The target is a DUF433 domain-containing protein from an unclassified Moorena.

Target sequence: MSIQQITTEYIAIDPDYCYGKPRIAGTRMPVAAIAEMYLEMKESLEEIAHKYDLSLAQVHGAMAYYTKGNREQGTGNRE

Starting nanobody, numbered sequentially along the chain: QVQLVESGGGLVQPGGSLRLSCAASGFTDGYYVYAWFRQAPGKEREGVSWLLSVGDSTTYVDSVKDRFTISRHNANNTVYLQMNMLKPEDTAIYYCAARELTRLGRSPEAFDYWGQGTQVTVSS

Computed backbone of the complex, before any changes:
């Protein structure tokens, strides 16, 4: 499965956007916002994609990126 | 320094409406989750509603769904809770709270910034 390649294709980091945080490429949607909507707001990935006019691949890519980055940071939200 | 200041609480009859306001100031650049919590006498503080500061995602506890609406006015950085069809069981101190987006969590211990609270009383 090439999910990690899809994740890389859909994620951008640019100091001029989203305070330099990872975002869905071509949008101003931070990866962490997708994660909040799915994990905490309990929206489905399909609902998120529809609401923000994103593809499912973009939303899945954001979640894959978040999961990988969160694992590298330990608890993922504080020291 | 971060401050959250609630207002708009009061006494209202069952079926009535109130709008709570939470003036937010002193936040650093970034994305936040704003929330309303409430605490009734003898009960634990419970979440009521959550709002993500990017996009327009909101969520509610089932008991207030379709009666309460959380919103945010970006120009004055104020978070609102419109409460309609109020019931005696909505009687509580209501607290505005905030956390950074990356923190995650919907429970009170996930939130770092708190207002002083405002009393809402719905007469039985």
């Amino acid at each position: 499965m090439s999910i990690q390649q899809i994740t890389t294709e859909y994620i951008a980091i640019d100091p001029d956007y989203c305070y330099g945080k990872p975002r869905i490429a071509g949008t101003r949607m931070p990866v962490a916002a997708i994660a909040e909507m799915y994990l905490e707001m309990k929206e489905s990935l399909e609902e998120i994609a529809h609401k923000y006019d994103l593809s499912l691949a973009q939303v899945h890519g954001a979640m894959a990126y978040y999961t990988k980055g969160n694992r590298e940071q330990g608890t993922g939200n504080r020291e | 320094q971060v401050q959250l200041v609630e207002s708009g609480g009061g006494l209202v009859q069952p079926g009535g409406s109130l709008r709570l306001s939470c003036a937010a100031s002193g936040f650093t650049d970034g994305y936040y989750v704003y929330a309303w919590f409430r605490q009734a006498p003898g009960k634990e503080r419970e979440g009521v509603s959550w709002l993500l500061s990017v996009g327009d995602s909101t969520t509610y506890v089932d008991s207030v769904k379709d009666r309460f609406t959380i919103s945010r006015h970006n120009a004055n950085n104020t978070v609102y809770l419109q409460m309609n069809m109020l019931k005696p069981e909505d009687t509580a101190i209501y607290y505005c709270a905030a956390r950074e987006l990356t923190r995650l969590g919907r429970s009170p211990e996930a939130f770092d910034y708190w207002g002083q609270g405002t009393q809402v009383t719905v007469s039985s």

All structures and binding effects here were computed, and none was measured.

The first step changed S to L at position 57, in the binder's CDR2, where serine hydrogen-bonded to target E43, K51 and Y52. Predicted affinity fell sharply, and the starting design remained the baseline. No reliable binding pose emerged. Leucine has no hydroxyl, so it probably left those polar partners unsatisfied while crowding them.

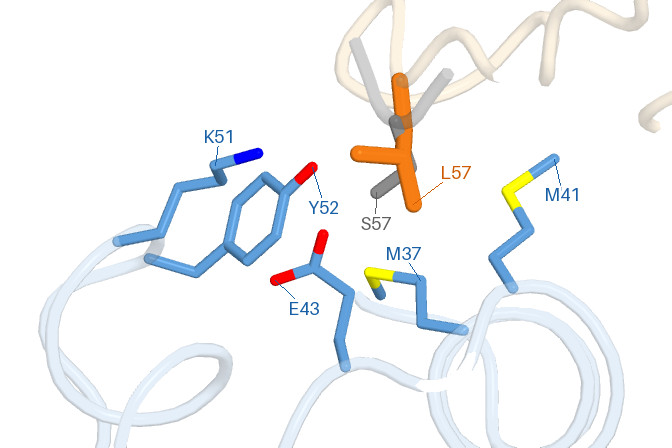
S to L at position 57 near target E43, K51 and Y52, with the old side chain gray, the new one orange and target residues blue. These views use one predicted model apiece and draw its polar contacts as dashes; the text follows the consensus of the predictions, so the two can differ.

The second step paired G to P at position 30, in CDR1, with T to V at position 102, in CDR3. The glycine only grazed target Y19, and the threonine grazed A32 and N77. The modelled interface improved, and both edits entered the baseline. Proline packed on Y19, while valine still just brushed A32. Binder Y31 gained target K21, and binder V54 gained M29 and A33. Proline may have steadied the loop, but neither edit was tested alone.

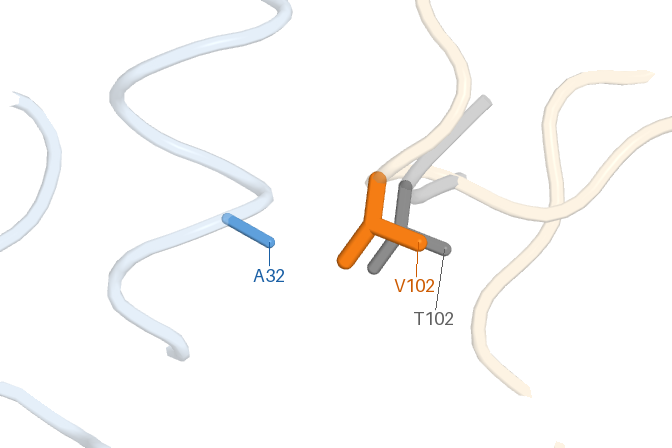
T to V at position 102, beside target A32.

Next came G to Y at position 55, in CDR2, with L to G at position 101, in CDR3. The glycine barely reached target Y52, and the leucine rested on A32 and A33. Predicted affinity was far lower, with no dependable pose. Removing leucine's hydrophobic cover, forcing in a large ring, or both could have been responsible.

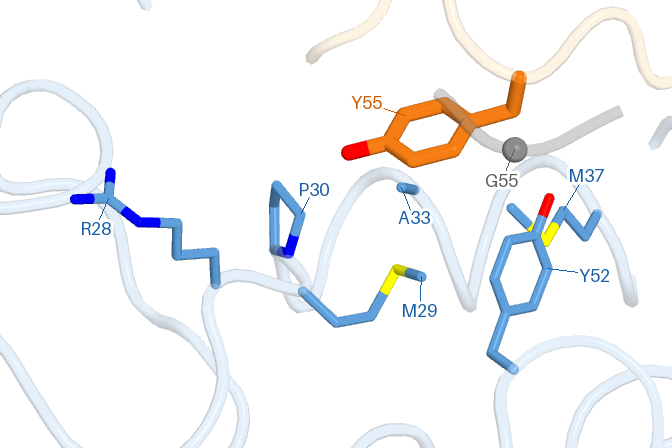
G to Y at position 55, with target residues including M29, A33, M37 and Y52.

Step four changed R to Y at position 106, a CDR3 residue lying against target E40. The edit was predicted to be harmful. Tyrosine hydrogen-bonded to E36 and packed on E40 and M41, and binder S57 also reached M41, but binder D56 lost its salt bridge to target K51. The added contacts may not have made up for removing a positive charge beside an acidic patch.

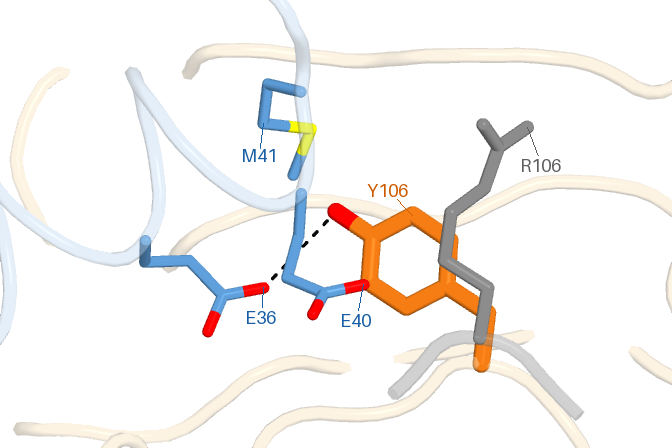
R to Y at position 106, near target E36, E40 and M41.

Step five tried Y to I at position 31, in CDR1, where the ring packed against target C18, Y19, K21 and P30. The modelled interface deteriorated badly. Isoleucine only skimmed target P30, while binder D29 lost Y19 and binder V54 lost M29. A short, branched side chain apparently could not span the surface that tyrosine covered.

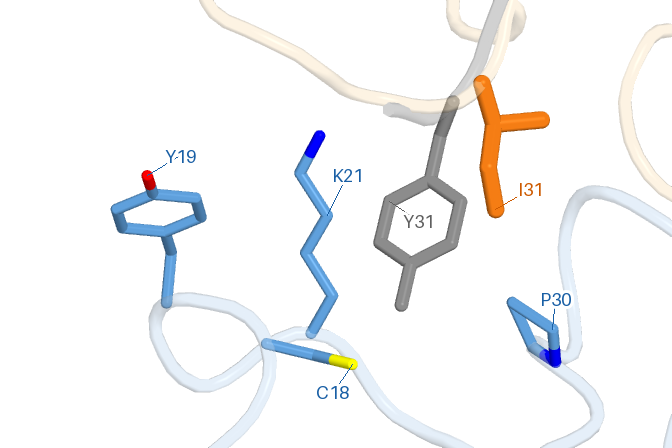
Y to I at position 31, among target C18, Y19, K21 and P30.

The same tyrosine, with the same contacts, was replaced in step six: Y to L at position 31. Predicted affinity fell, though less steeply. Leucine held on to target K21 and P30 but lost C18 and Y19, suggesting that a hydrophobic side chain also needed reach here.

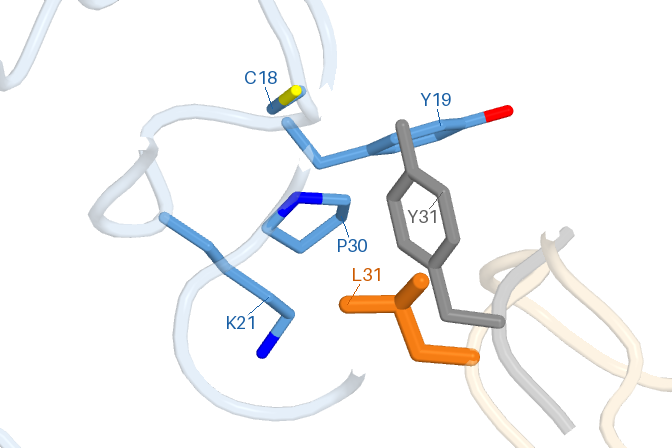
Y to L at position 31, among target C18, Y19, K21 and P30.

Step seven put a different ring against those target loops, with Y to H at position 31. Predicted affinity was lower than the baseline's. Histidine packed only on target P30, and binder D56 lost its backbone hydrogen bond to target Y52. Taken together, the replacements suggested that tyrosine's long, broad side chain mattered more than being aromatic or hydrophobic alone.

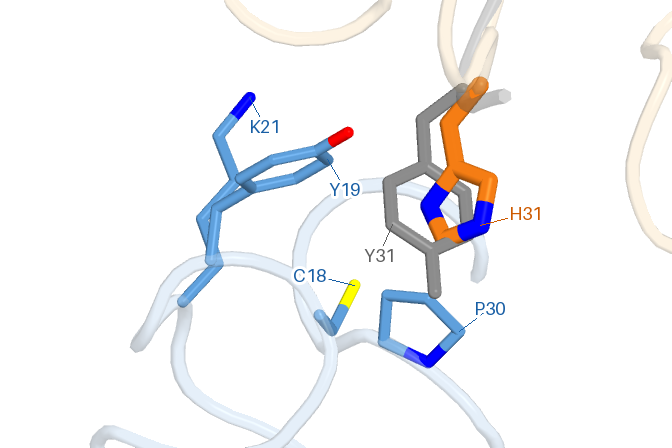
Y to H at position 31, among target C18, Y19, K21 and P30.

Step eight changed G to Q at position 55, the glycine at the edge of target Y52. The edit was predicted to be harmless but brought no clear gain, so the baseline stood. Glutamine packed on M29, A33, M37 and Y52, with a backbone hydrogen bond to Y52. Meanwhile binder V54 lost M29 and A33, and binder D56 lost its salt bridge to K51. The gains and losses seemed to cancel.

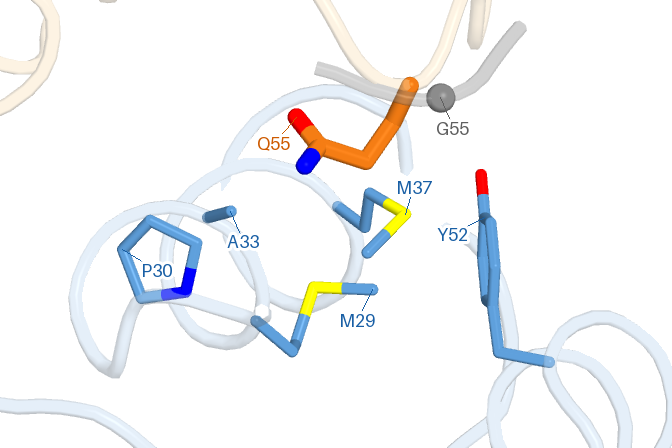
G to Q at position 55, near target M29, A33, M37 and Y52.

In step nine, P to F at position 30 replaced the binder proline that sat on target Y19. The modelled interface deteriorated. Phenylalanine packed on target K21 instead, and binder Y31 lost its own contact there. The ring may have displaced its neighbor while giving up proline's hold on the backbone.

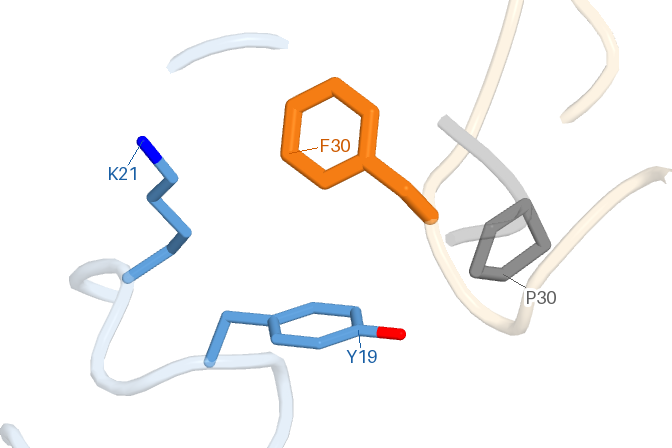
P to F at position 30, beside target Y19 and K21.

Step ten made G to Y at position 105, in CDR3, where the glycine's backbone hydrogen-bonded to target E40. Predicted affinity fell. That bond disappeared, and tyrosine lay against R78 and E79 at the end of the target chain. A possibly mobile tail was likely a poor substitute for a bond to the helix.

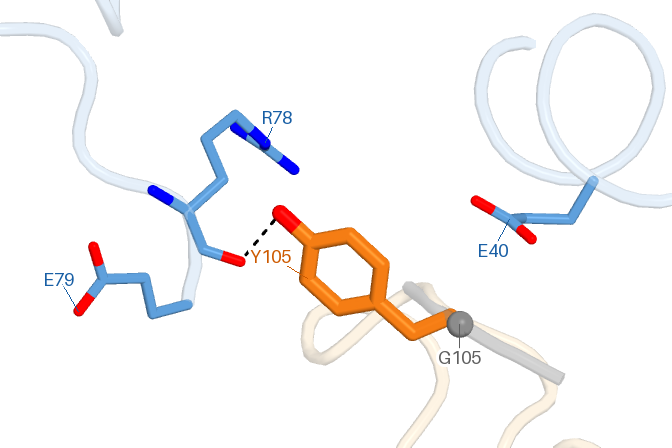
G to Y at position 105, with target E40, R78 and E79.

Step eleven combined S to T at position 57 with L to F at position 104, in CDR3. The serine hydrogen-bonded to target E43 and K51, and the leucine packed on E36, E40 and Y66. Together they were predicted to be harmful. Threonine kept the K51 bond but merely packed on E43 and M41, while phenylalanine retained only E40. The backbone bonds from binder D56 to target Y52 and binder G105 to target E40 also went. Extra bulk at either site could have shifted the loops.

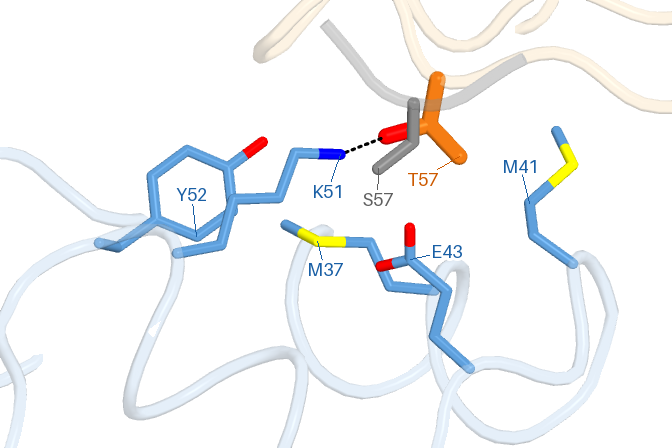
S to T at position 57, near target M41, E43 and K51.

Step twelve revisited that serine and leucine, with S to G at position 57 and L to K at position 104. Predicted affinity fell steeply, and the binder found no convincing placement. Lysine might seem suited to the target's E36 and E40, but it sacrificed leucine's branched hydrophobic shape just as glycine removed the hydroxyl. Their effects could not be separated.

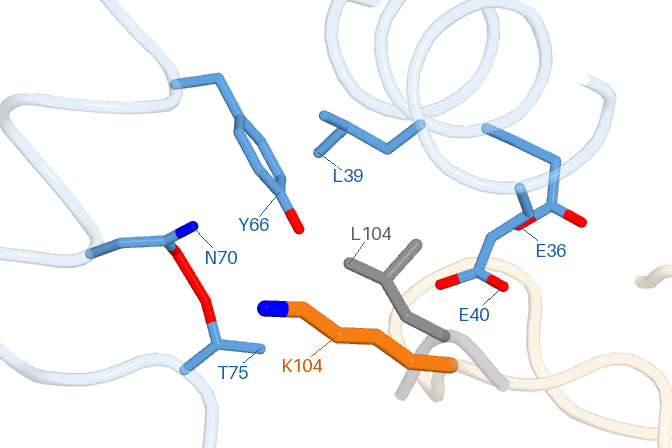
L to K at position 104, with target residues including E36, L39, E40 and Y66.

Step thirteen made a single edit, S to I at position 57, replacing the partner of target E43 and K51. Predicted affinity was lower. Isoleucine packed on M37, M41 and E43 without hydrogen bonding, and binder D56 lost both its salt bridge to K51 and its backbone bond to Y52. As with leucine, hydrophobic bulk seemed unable to replace a small polar group.

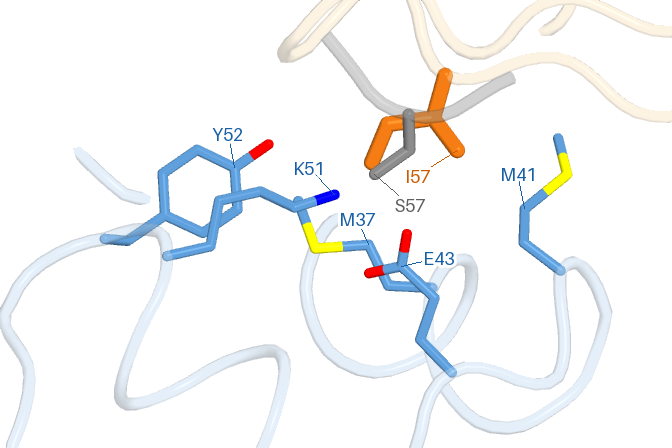
S to I at position 57, near target M37, M41, E43 and K51.

Step fourteen changed T to I at position 59, a CDR2 residue resting on target M41. Predicted affinity rose sharply, and the edit joined the baseline. Isoleucine packed on both M41 and K42. Binder V33 and S57 also gained M41, and binder R106 formed a salt bridge with target E40, although binder D56 lost its backbone bond to Y52. Swapping a hydroxyl for hydrocarbon probably suited the nonpolar methionine and helped the binder close around it.

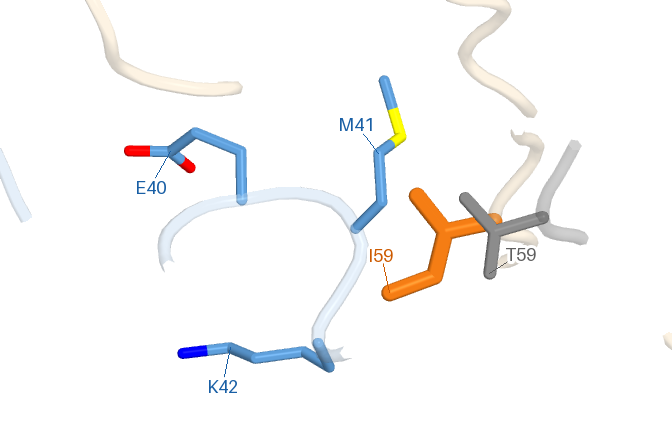
T to I at position 59, near target E40, M41 and K42.

Step fifteen tried E to D at position 100, in CDR3, where glutamate made only glancing contact with target E36. The modelled interface improved, and this became the baseline. Aspartate had no lasting contact with the target. Binder L104 gained L39, while binder V33 lost E36 and binder L101 lost A33. These shifts did not clearly explain the gain, though a shorter side chain may have eased repulsion from E36.

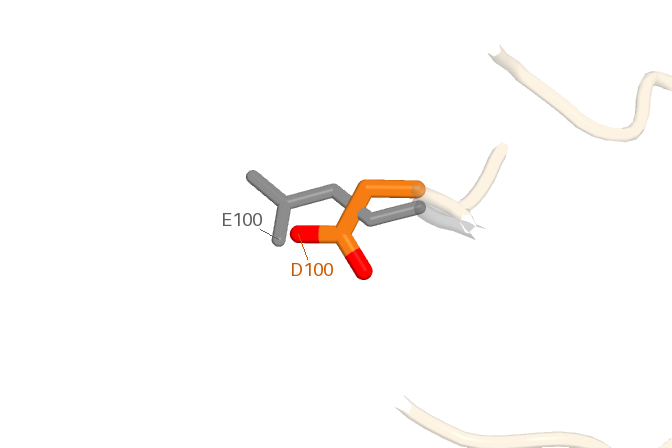
E to D at position 100, with no target residue close enough to be drawn.

Step sixteen joined R to Y at position 99, in CDR3, with L to F at position 104. The arginine formed a salt bridge with target E36, and the leucine now touched E36, L39, E40, Y66 and N77. The pair was predicted to be very harmful, leaving no trustworthy pose. Losing the charge pair was a plausible cause, but phenylalanine at 104 had already appeared in a poorer design and may have contributed.

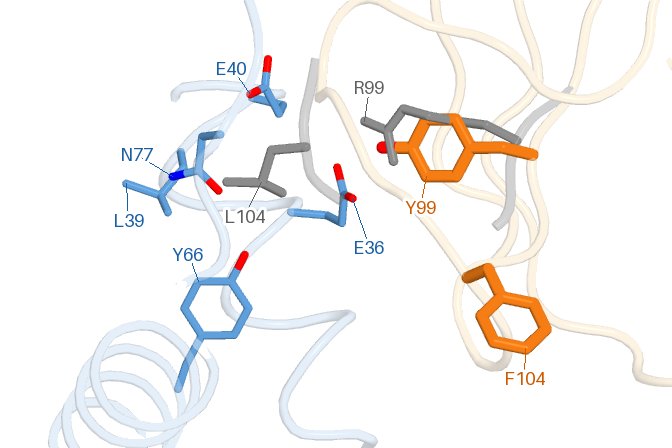
R to Y at position 99 and L to F at position 104, laid onto the earlier design's pose near target E36, L39, E40, Y66 and N77.

The best design came from step fifteen and carried G to P at position 30, T to I at position 59, E to D at position 100 and T to V at position 102. Its predicted affinity was far higher than the starting design's, and its interface was modelled with confidence.

Final sequence: QVQLVESGGGLVQPGGSLRLSCAASGFTDPYYVYAWFRQAPGKEREGVSWLLSVGDSTIYVDSVKDRFTISRHNANNTVYLQMNMLKPEDTAIYYCAARDLVRLGRSPEAFDYWGQGTQVTVSS

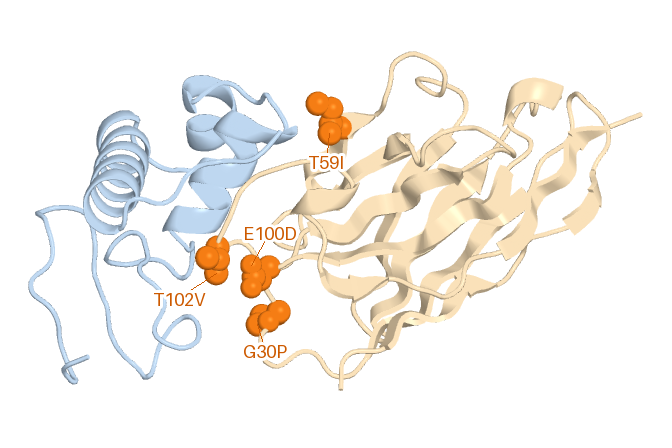
The whole final complex, with the target pale blue, the binder pale orange and side chains that differ from the start as orange spheres.

The predictions favored hydrophobic cover for target M41, from isoleucine at binder position 59 alongside V33 and W50. Against the target's C18, Y19, K21 and P30 they favored tyrosine at binder position 31, with proline beside it at 30. Target E43 and K51 were best served by a small hydroxyl-bearing serine at 57.

Along the target helix carrying E36 and E40, the best model used arginines at binder positions 99 and 106 for salt bridges, leucines at 52, 101 and 104 for packing, and glycine at 105 for a backbone bond. The shorter acid was preferred at 100. The predictions argued against hydrophobic bulk at 57, smaller side chains at 31, and aromatic rings at 30, 105 or 106, where new contacts came at the expense of existing ones.